# Substitutions in a nanobody against a streptococcal MarR regulator

A tyrosine on a helix of the target, a MarR family winged helix-turn-helix transcriptional regulator from Streptococcus, lay where aromatic side chains from a nanobody's CDR1 and CDR3 loops met.

Target sequence: MTETAISILIKRASLAFDKQANEQLVRIGLTNSQYKILKFLYRQPSLSVTQRMIEQHFDMSNPTVTGILQNLEKNDFIYRQTNPKDARSKVIGLSQKTLDMTDELLALGAAIDQELTKNLSSSDKENLKHLLQQLLGDSPC

Starting nanobody: QVQLQESGGGLVQAGGSLRLSCAVSGIGSGYYAAYWYRQAPGKQRELVAIIKPRGSTNYADSAKGRFTISRDNTKNTVYLQMDNLKPEDTAVYYCNARFFADEYWGQGTQVTVSS

The two are predicted to dock like this:
Amino acid sequence: MTETAISILIKRASLAFDKQANEQLVRIGLTNSQYKILKFLYRQPSLSVTQRMIEQHFDMSNPTVTGILQNLEKNDFIYRQTNPKDARSKVIGLSQKTLDMTDELLALGAAIDQELTKNLSSSDKENLKHLLQQLLGDSPC
Amino acid sequence: QVQLQESGGGLVQAGGSLRLSCAVSGIGSGYYAAYWYRQAPGKQRELVAIIKPRGSTNYADSAKGRFTISRDNTKNTVYLQMDNLKPEDTAVYYCNARFFADEYWGQGTQVTVSS
Repeated sequence: MTETAISILIKRASLAFDKQANEQLVRIGLTNSQYKILKFLYRQPSLSVTQRMIEQHFDMSNPTVTGILQNLEKNDFIYRQTNPKDARSKVIGLSQKTLDMTDELLALGAAIDQELTKNLSSSDKENLKHLLQQLLGDSPC
Repeated sequence: QVQLQESGGGLVQAGGSLRLSCAVSGIGSGYYAAYWYRQAPGKQRELVAIIKPRGSTNYADSAKGRFTISRDNTKNTVYLQMDNLKPEDTAVYYCNARFFADEYWGQGTQVTVSS
């Protein structure tokens, strides 16, 4: 028998995370990509985010981000308005619908992570996080 | 970076009151669930109170009726008002914030209740 390489296990875990996240997010009408952008907006000061900032943060192309924002806006998860500092750009805000769902959105993020790691003890989760950071070349904060 | 800084602990006589503060930076006010925990010497850390992003609260049985968790959104600060303190409330009190899957802790503040 051939043992599975660590790189293959990492890829399989990533795919399992995406599948689980999408399964839970579909109930509220979101894809994982849309959810990531909403989470980013939550972290930023109100009405401080432009499309270019999203493109740079996620390393996504302009057409990709445009499509995601159009769908989020169409479904009333975000709105856009003229940037008061620069009339040629728009800033992106969380809609009232999204703000009303804040408790649910935050809980769902925690639940997705907990389900992915449900078979790990607390010490194993801590060790896994450390090892993944080492693989990525990240220093713990 | 997200940082939590507790303050307001100290020595108080039984029956007295203290208000603990937890100043939060790095996440917007109202976008995280906040928790107060405490740990007495030789004991396990225990939950005291929760305030969810939208403002709903929950309390451990030991805190109900005496402690109140609240939040000031303009200062991005979470409070624990502790009234009618008892010697058994003596502990290090910790602020905790949960933002999606991420969890952040303060350094703790000592509360000592003398009889």

All structures and binding changes here were computed, not measured. Numbering is sequential along each chain and follows no antibody scheme. Each mutant was built on the best design so far, called the working design, beginning with the starting nanobody.

## Y31I + R54N

In this binder, Y31I + R54N was predicted to reduce binding. Y31 in CDR1 had rested against that tyrosine, target Y42, while R54 in CDR2 formed a salt bridge with target D100. The mutant could not be placed reliably, perhaps because it lacked the ring, the positive charge or both.

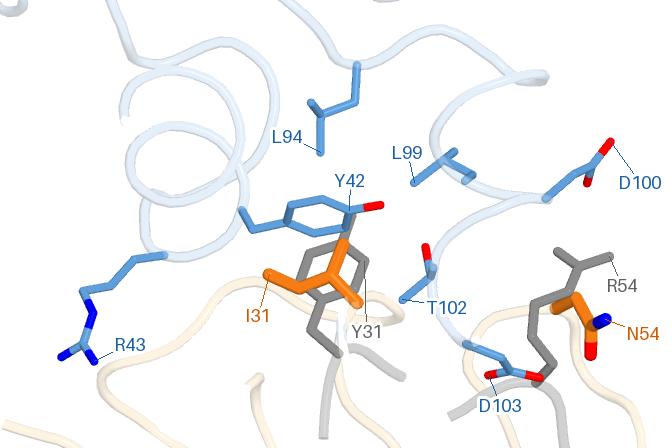
Y31I + R54N near target Y42, L99, D100 and D103, with old side chains gray, new ones orange and target residues blue. Here and below, any dashes link polar atoms that lie close in one sampled model; some don't hold up in repeat predictions, and the text doesn't count them.

## Y31W + P53T

Predicted binding by the Y31W + P53T variant trailed that of the working design. Tryptophan enlarged the ring facing target Y42, and threonine replaced a rigid CDR2 proline that had touched target T102. No dependable complex emerged to show which change mattered.

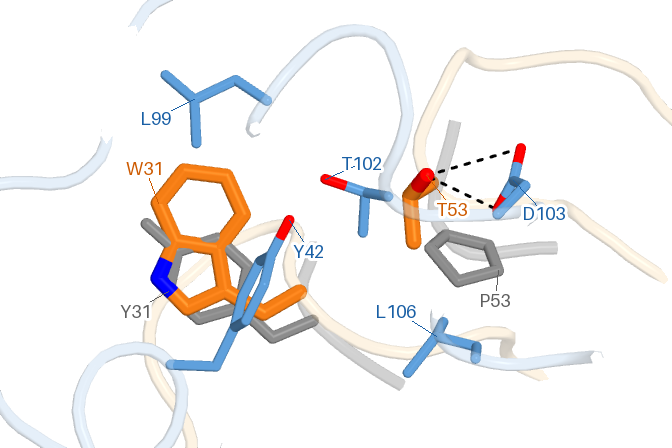
Y31W + P53T beside target Y42, L99 and T102.

## R54K + F99R

Once R54K + F99R was in the sequence, computed affinity was much lower. F99 in CDR3 had lain against target Y42 and R43, where another arginine might be repelled. Lysine kept R54's charge but offered fewer hydrogen bond donors. The mutant's position on the target was uncertain.

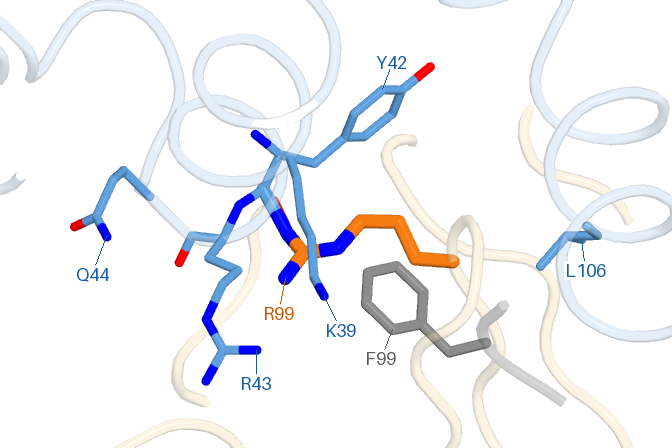
F99R among target K39, Y42 and R43.

## G26H + P53V

G26H + P53V sharply reduced this binder's modelled binding. G26 in CDR1 had only grazed target R43, and P53 had met target T102. Glycine and proline both influence backbone shape, so the loops may have shifted, though no reliable structure showed this.

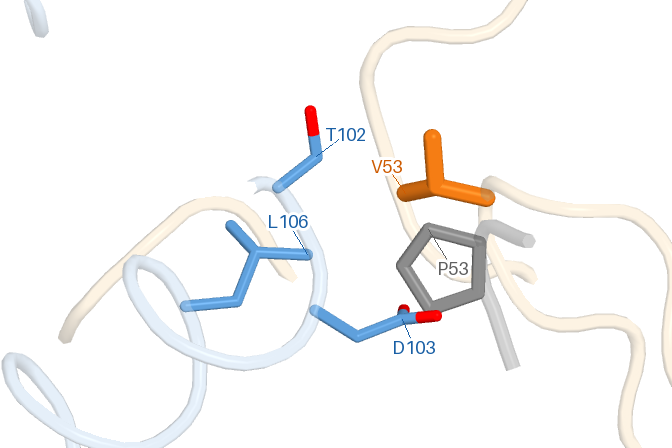
P53V next to target T102, D103 and L106.

## F100L + A101K

Predicted binding by the F100L + A101K variant fell far behind that of the working design. F100 in CDR3 had nestled among target Y35, K39, Y42, L105 and L106, a pocket that leucine might underfill. A101 had touched target D113, but the mutant's placement was too doubtful to show whether lysine paired with that acid.

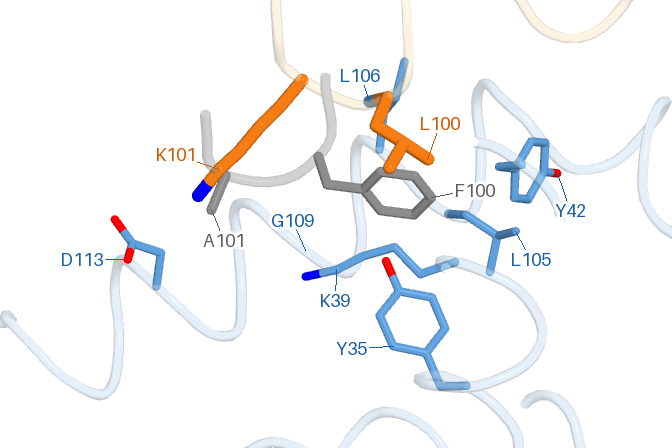
F100L + A101K with target Y35, Y42, L106 and D113.

## P53I + F99Y

With P53I + F99Y in the sequence, expected affinity was far lower. Isoleucine added bulk where P53 had met target T102, and tyrosine added a hydroxyl to the ring beside target Y42 and R43. Either might have crowded the interface, but the new contacts remained unresolved.

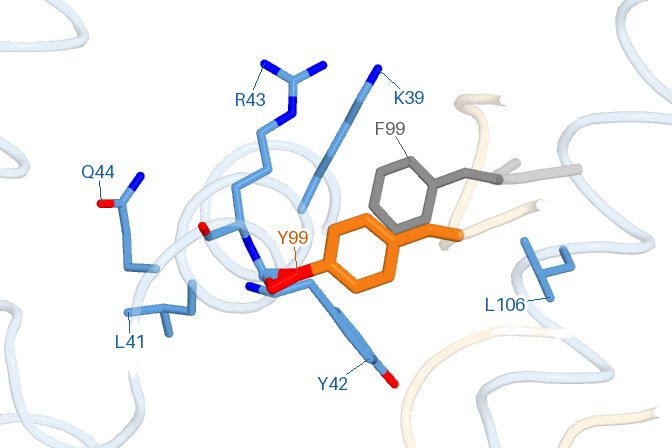
F99Y beside target K39, Y42 and R43.

## Y31R + F100Y

In this binder, Y31R + F100Y was predicted to weaken binding greatly. Both original rings had contacted target Y42. Arginine removed one, while tyrosine may have pushed a hydroxyl toward the nonpolar target L105 and L106. Without a trustworthy complex, this remained an inference.

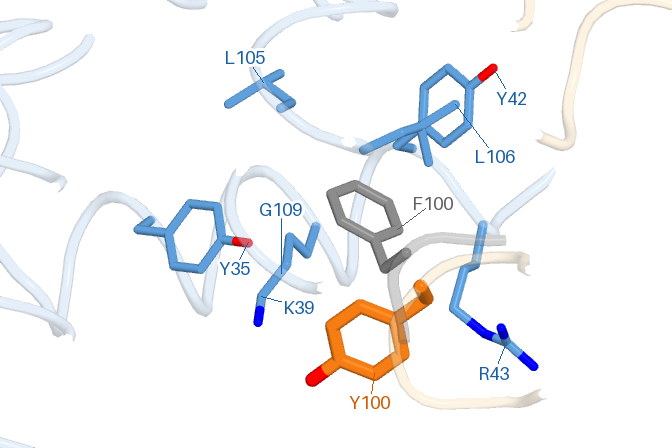
F100Y among target Y35, Y42, L105 and L106.

## A101L + Y104K

Computed binding by the A101L + Y104K variant lagged far behind that of the working design. In CDR3, A101 had sat against target D113, and Y104 had brushed target R43. A larger greasy group near an acid, or lysine near arginine, could be unfavorable, although no clear binding arrangement emerged.

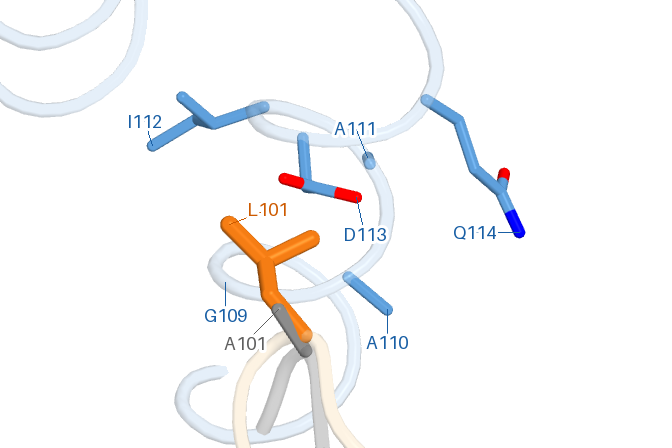
A101L laid onto the earlier design's pose, near target A110, D113 and Q114.

## G28N + R98Q

Once G28N + R98Q was in the sequence, predicted affinity was much higher. G28 in CDR1 had made no lasting contact, whereas N28 hydrogen-bonded to the backbone of target Y42 and Q44. In CDR3, R98 had skimmed target L106 and Q114, while Q98 settled against target A110. The binder's Y31 also gained contact with target L99.

Asparagine's short amide suits exposed backbone and may have anchored CDR1, but neither substitution was tested alone. Both were carried into the new working design.

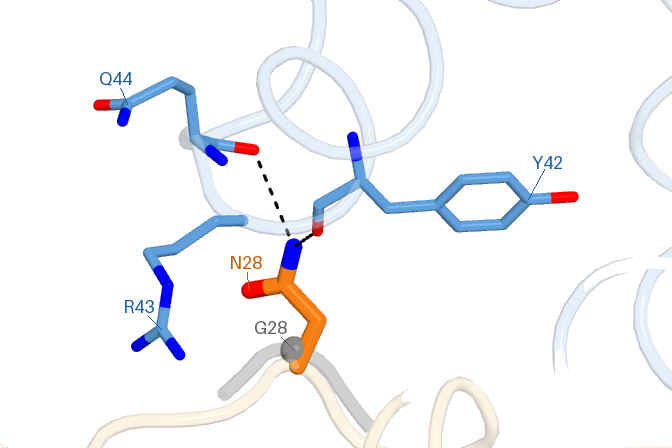
G28N beside target Y42, R43 and Q44.

## Q98S + F99P

In this binder, Q98S + F99P strongly reduced predicted binding. Serine shortened the side chain that had reached target A110, and proline removed the aromatic ring lying on target Y42 and R43. Proline may also have bent CDR3, but the mutant could not be positioned with confidence.

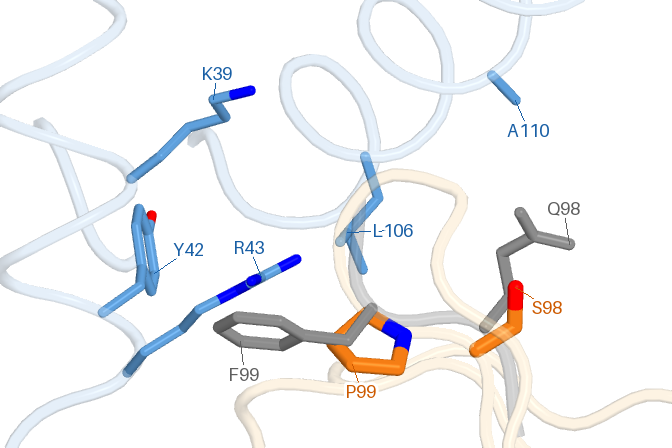
Q98S + F99P near target Y42, R43 and A110.

## N28W + P53K

Modelled binding by the N28W + P53K variant trailed that of the working design by a wide margin. Tryptophan lacked the amide that had bonded to the target's backbone. Lysine, replacing the proline against target T102 and D103, might have suited that acid, yet no credible complex appeared.

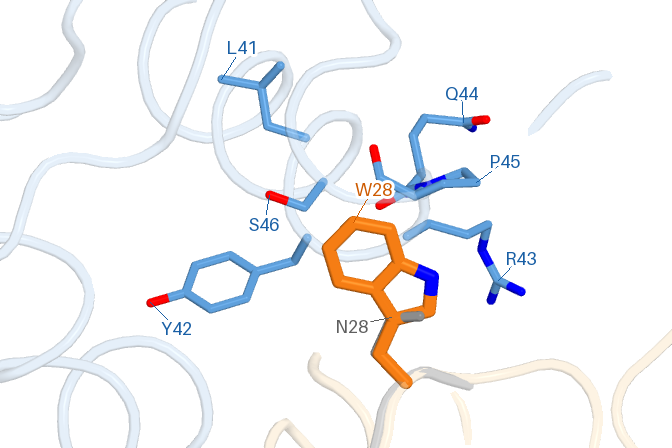
N28W laid onto the earlier design's pose, near target Y42, Q44 and P45.

## G26W + F100I

Once G26W + F100I was present, computed affinity was much lower. G26 had no stable target contact to lose, although tryptophan could have strained its loop. Branched isoleucine may have fitted poorly where F100's flat ring had met target Y35 and Y42. The resulting geometry was uncertain.

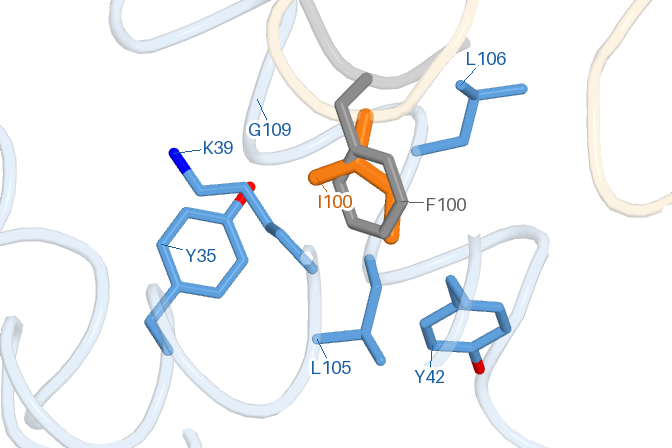
F100I among target Y35, K39, Y42 and L106.

## A33I + P53A

In this binder, A33I + P53A was predicted to boost binding. A33 in CDR1 had scarcely reached target L106, whereas I33 packed against it. In place of P53's packing with target T102 and D103, A53 made a backbone hydrogen bond to that aspartate. The binder's Q98 lost its contact with target A110.

Isoleucine offers more hydrophobic surface, and alanine has the backbone NH that proline lacks, so either could have helped. Both joined the working design.

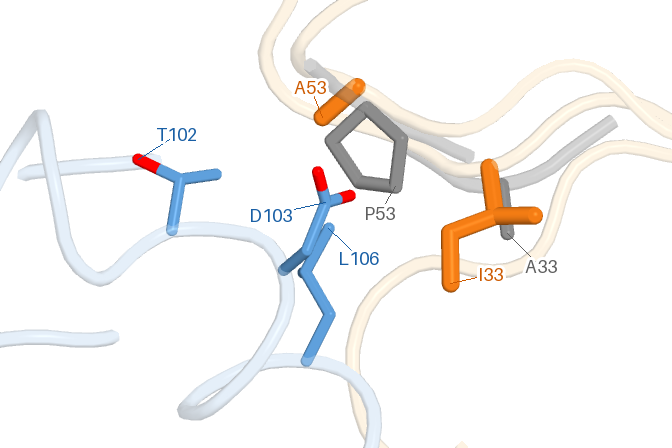
A33I + P53A beside target T102, D103 and L106.

## Y31L + F100V

Predicted binding by the Y31L + F100V variant fell far short of the working design's. Y31 had spanned target Y42 and L99, and F100 had occupied the neighboring pocket. Smaller aliphatic side chains probably covered these surfaces less well, though their contacts could not be established.

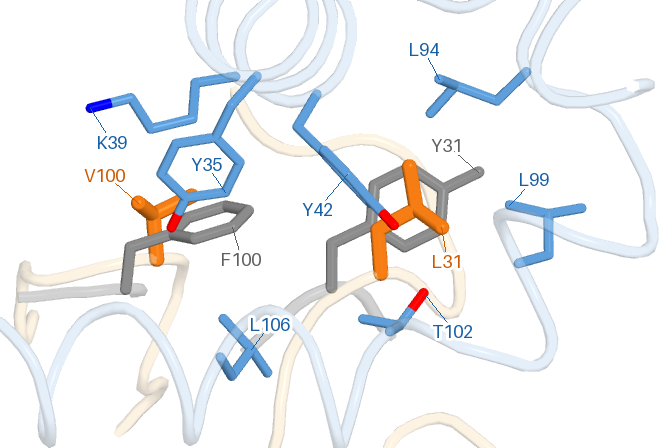
Y31L + F100V with target Y35, Y42, L99 and L106.

## N28Q + F100I

With N28Q + F100I in place, expected affinity was far lower. The longer Q28 hydrogen-bonded to target S46 instead of the backbone of target Y42 and Q44. I100 touched target K39 and R43, giving up the pocket's tyrosines and leucines.

The binder's A53 gained contact with target T102, but its F99 packing and D102 salt bridge with target K39 disappeared, as did its A101 contact with target D113. This suggested that CDR3 had shifted.

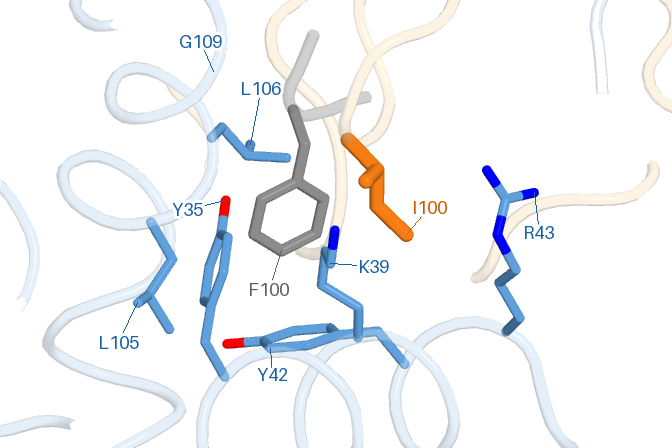
F100I with target Y35, K39, Y42 and R43.

## G26R + A53I

G26R + A53I greatly reduced this binder's computed binding. Arginine brought like charge to a position bordering target R43, and isoleucine's bulk may have disturbed the backbone hydrogen bond from A53 to target D103. The modelled complex was too uncertain to test either idea.

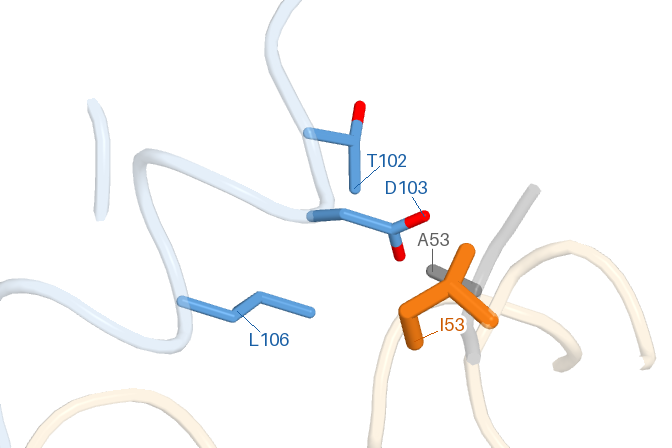
A53I next to target T102, D103 and L106.

## Y31R + F100I

Predicted binding by the Y31R + F100I variant was far below that of the working design. Y31 had contacted target Y42 and L99, and F100 had met that same tyrosine from within the pocket. Losing both rings may explain why no convincing placement was found.

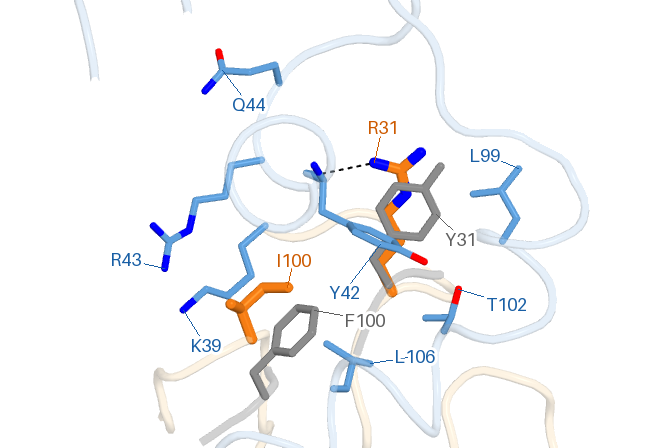
Y31R + F100I near target K39, Y42, L99 and L106.

## The final design: G28N + A33I + P53A + R98Q

The best design overall carried G28N + A33I + P53A + R98Q and was predicted to bind far better than the starting nanobody.

Final sequence: QVQLQESGGGLVQAGGSLRLSCAVSGINSGYYIAYWYRQAPGKQRELVAIIKARGSTNYADSAKGRFTISRDNTKNTVYLQMDNLKPEDTAVYYCNAQFFADEYWGQGTQVTVSS

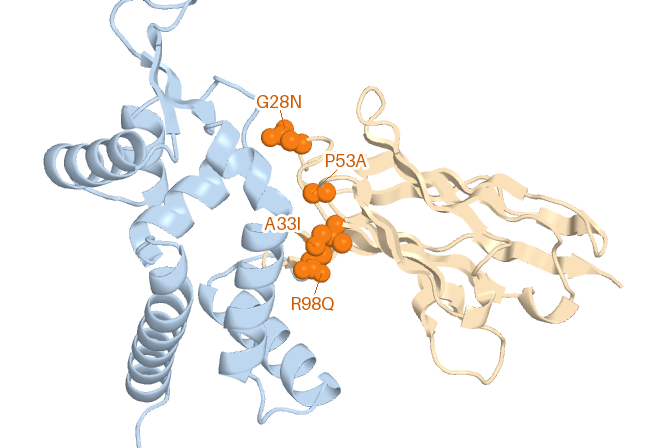
The whole final complex, with the target pale blue, the binder pale orange and the side chains that differ from the start as orange spheres.

## What this target wants from a binder

The predictions favored an aromatic core around target Y42. In the confidently modelled final interface, the binder's F100 occupied the pocket lined by target Y35, K39, Y42, L105 and L106, flanked by binder F99 and Y31. Every mutant that altered these rings fared worse, although each carried a second substitution.

Around that core, the favored binder had a short amide at 28 for the target's backbone, a hydrophobic side chain at 33 for target L106, and a small residue with a free backbone NH at 53 for target D103. Its A101 lay against target D113, while Q98 had no clear final role. Complementary charges completed the interface, with binder R54 pairing with target D100, and binder D102 with target K39 and R43.

With the same caution about paired changes, the predictions argued against replacing F100, even with tyrosine, against larger residues at binder positions 26, 28, 53 and 101, and against new positive charge near target R43.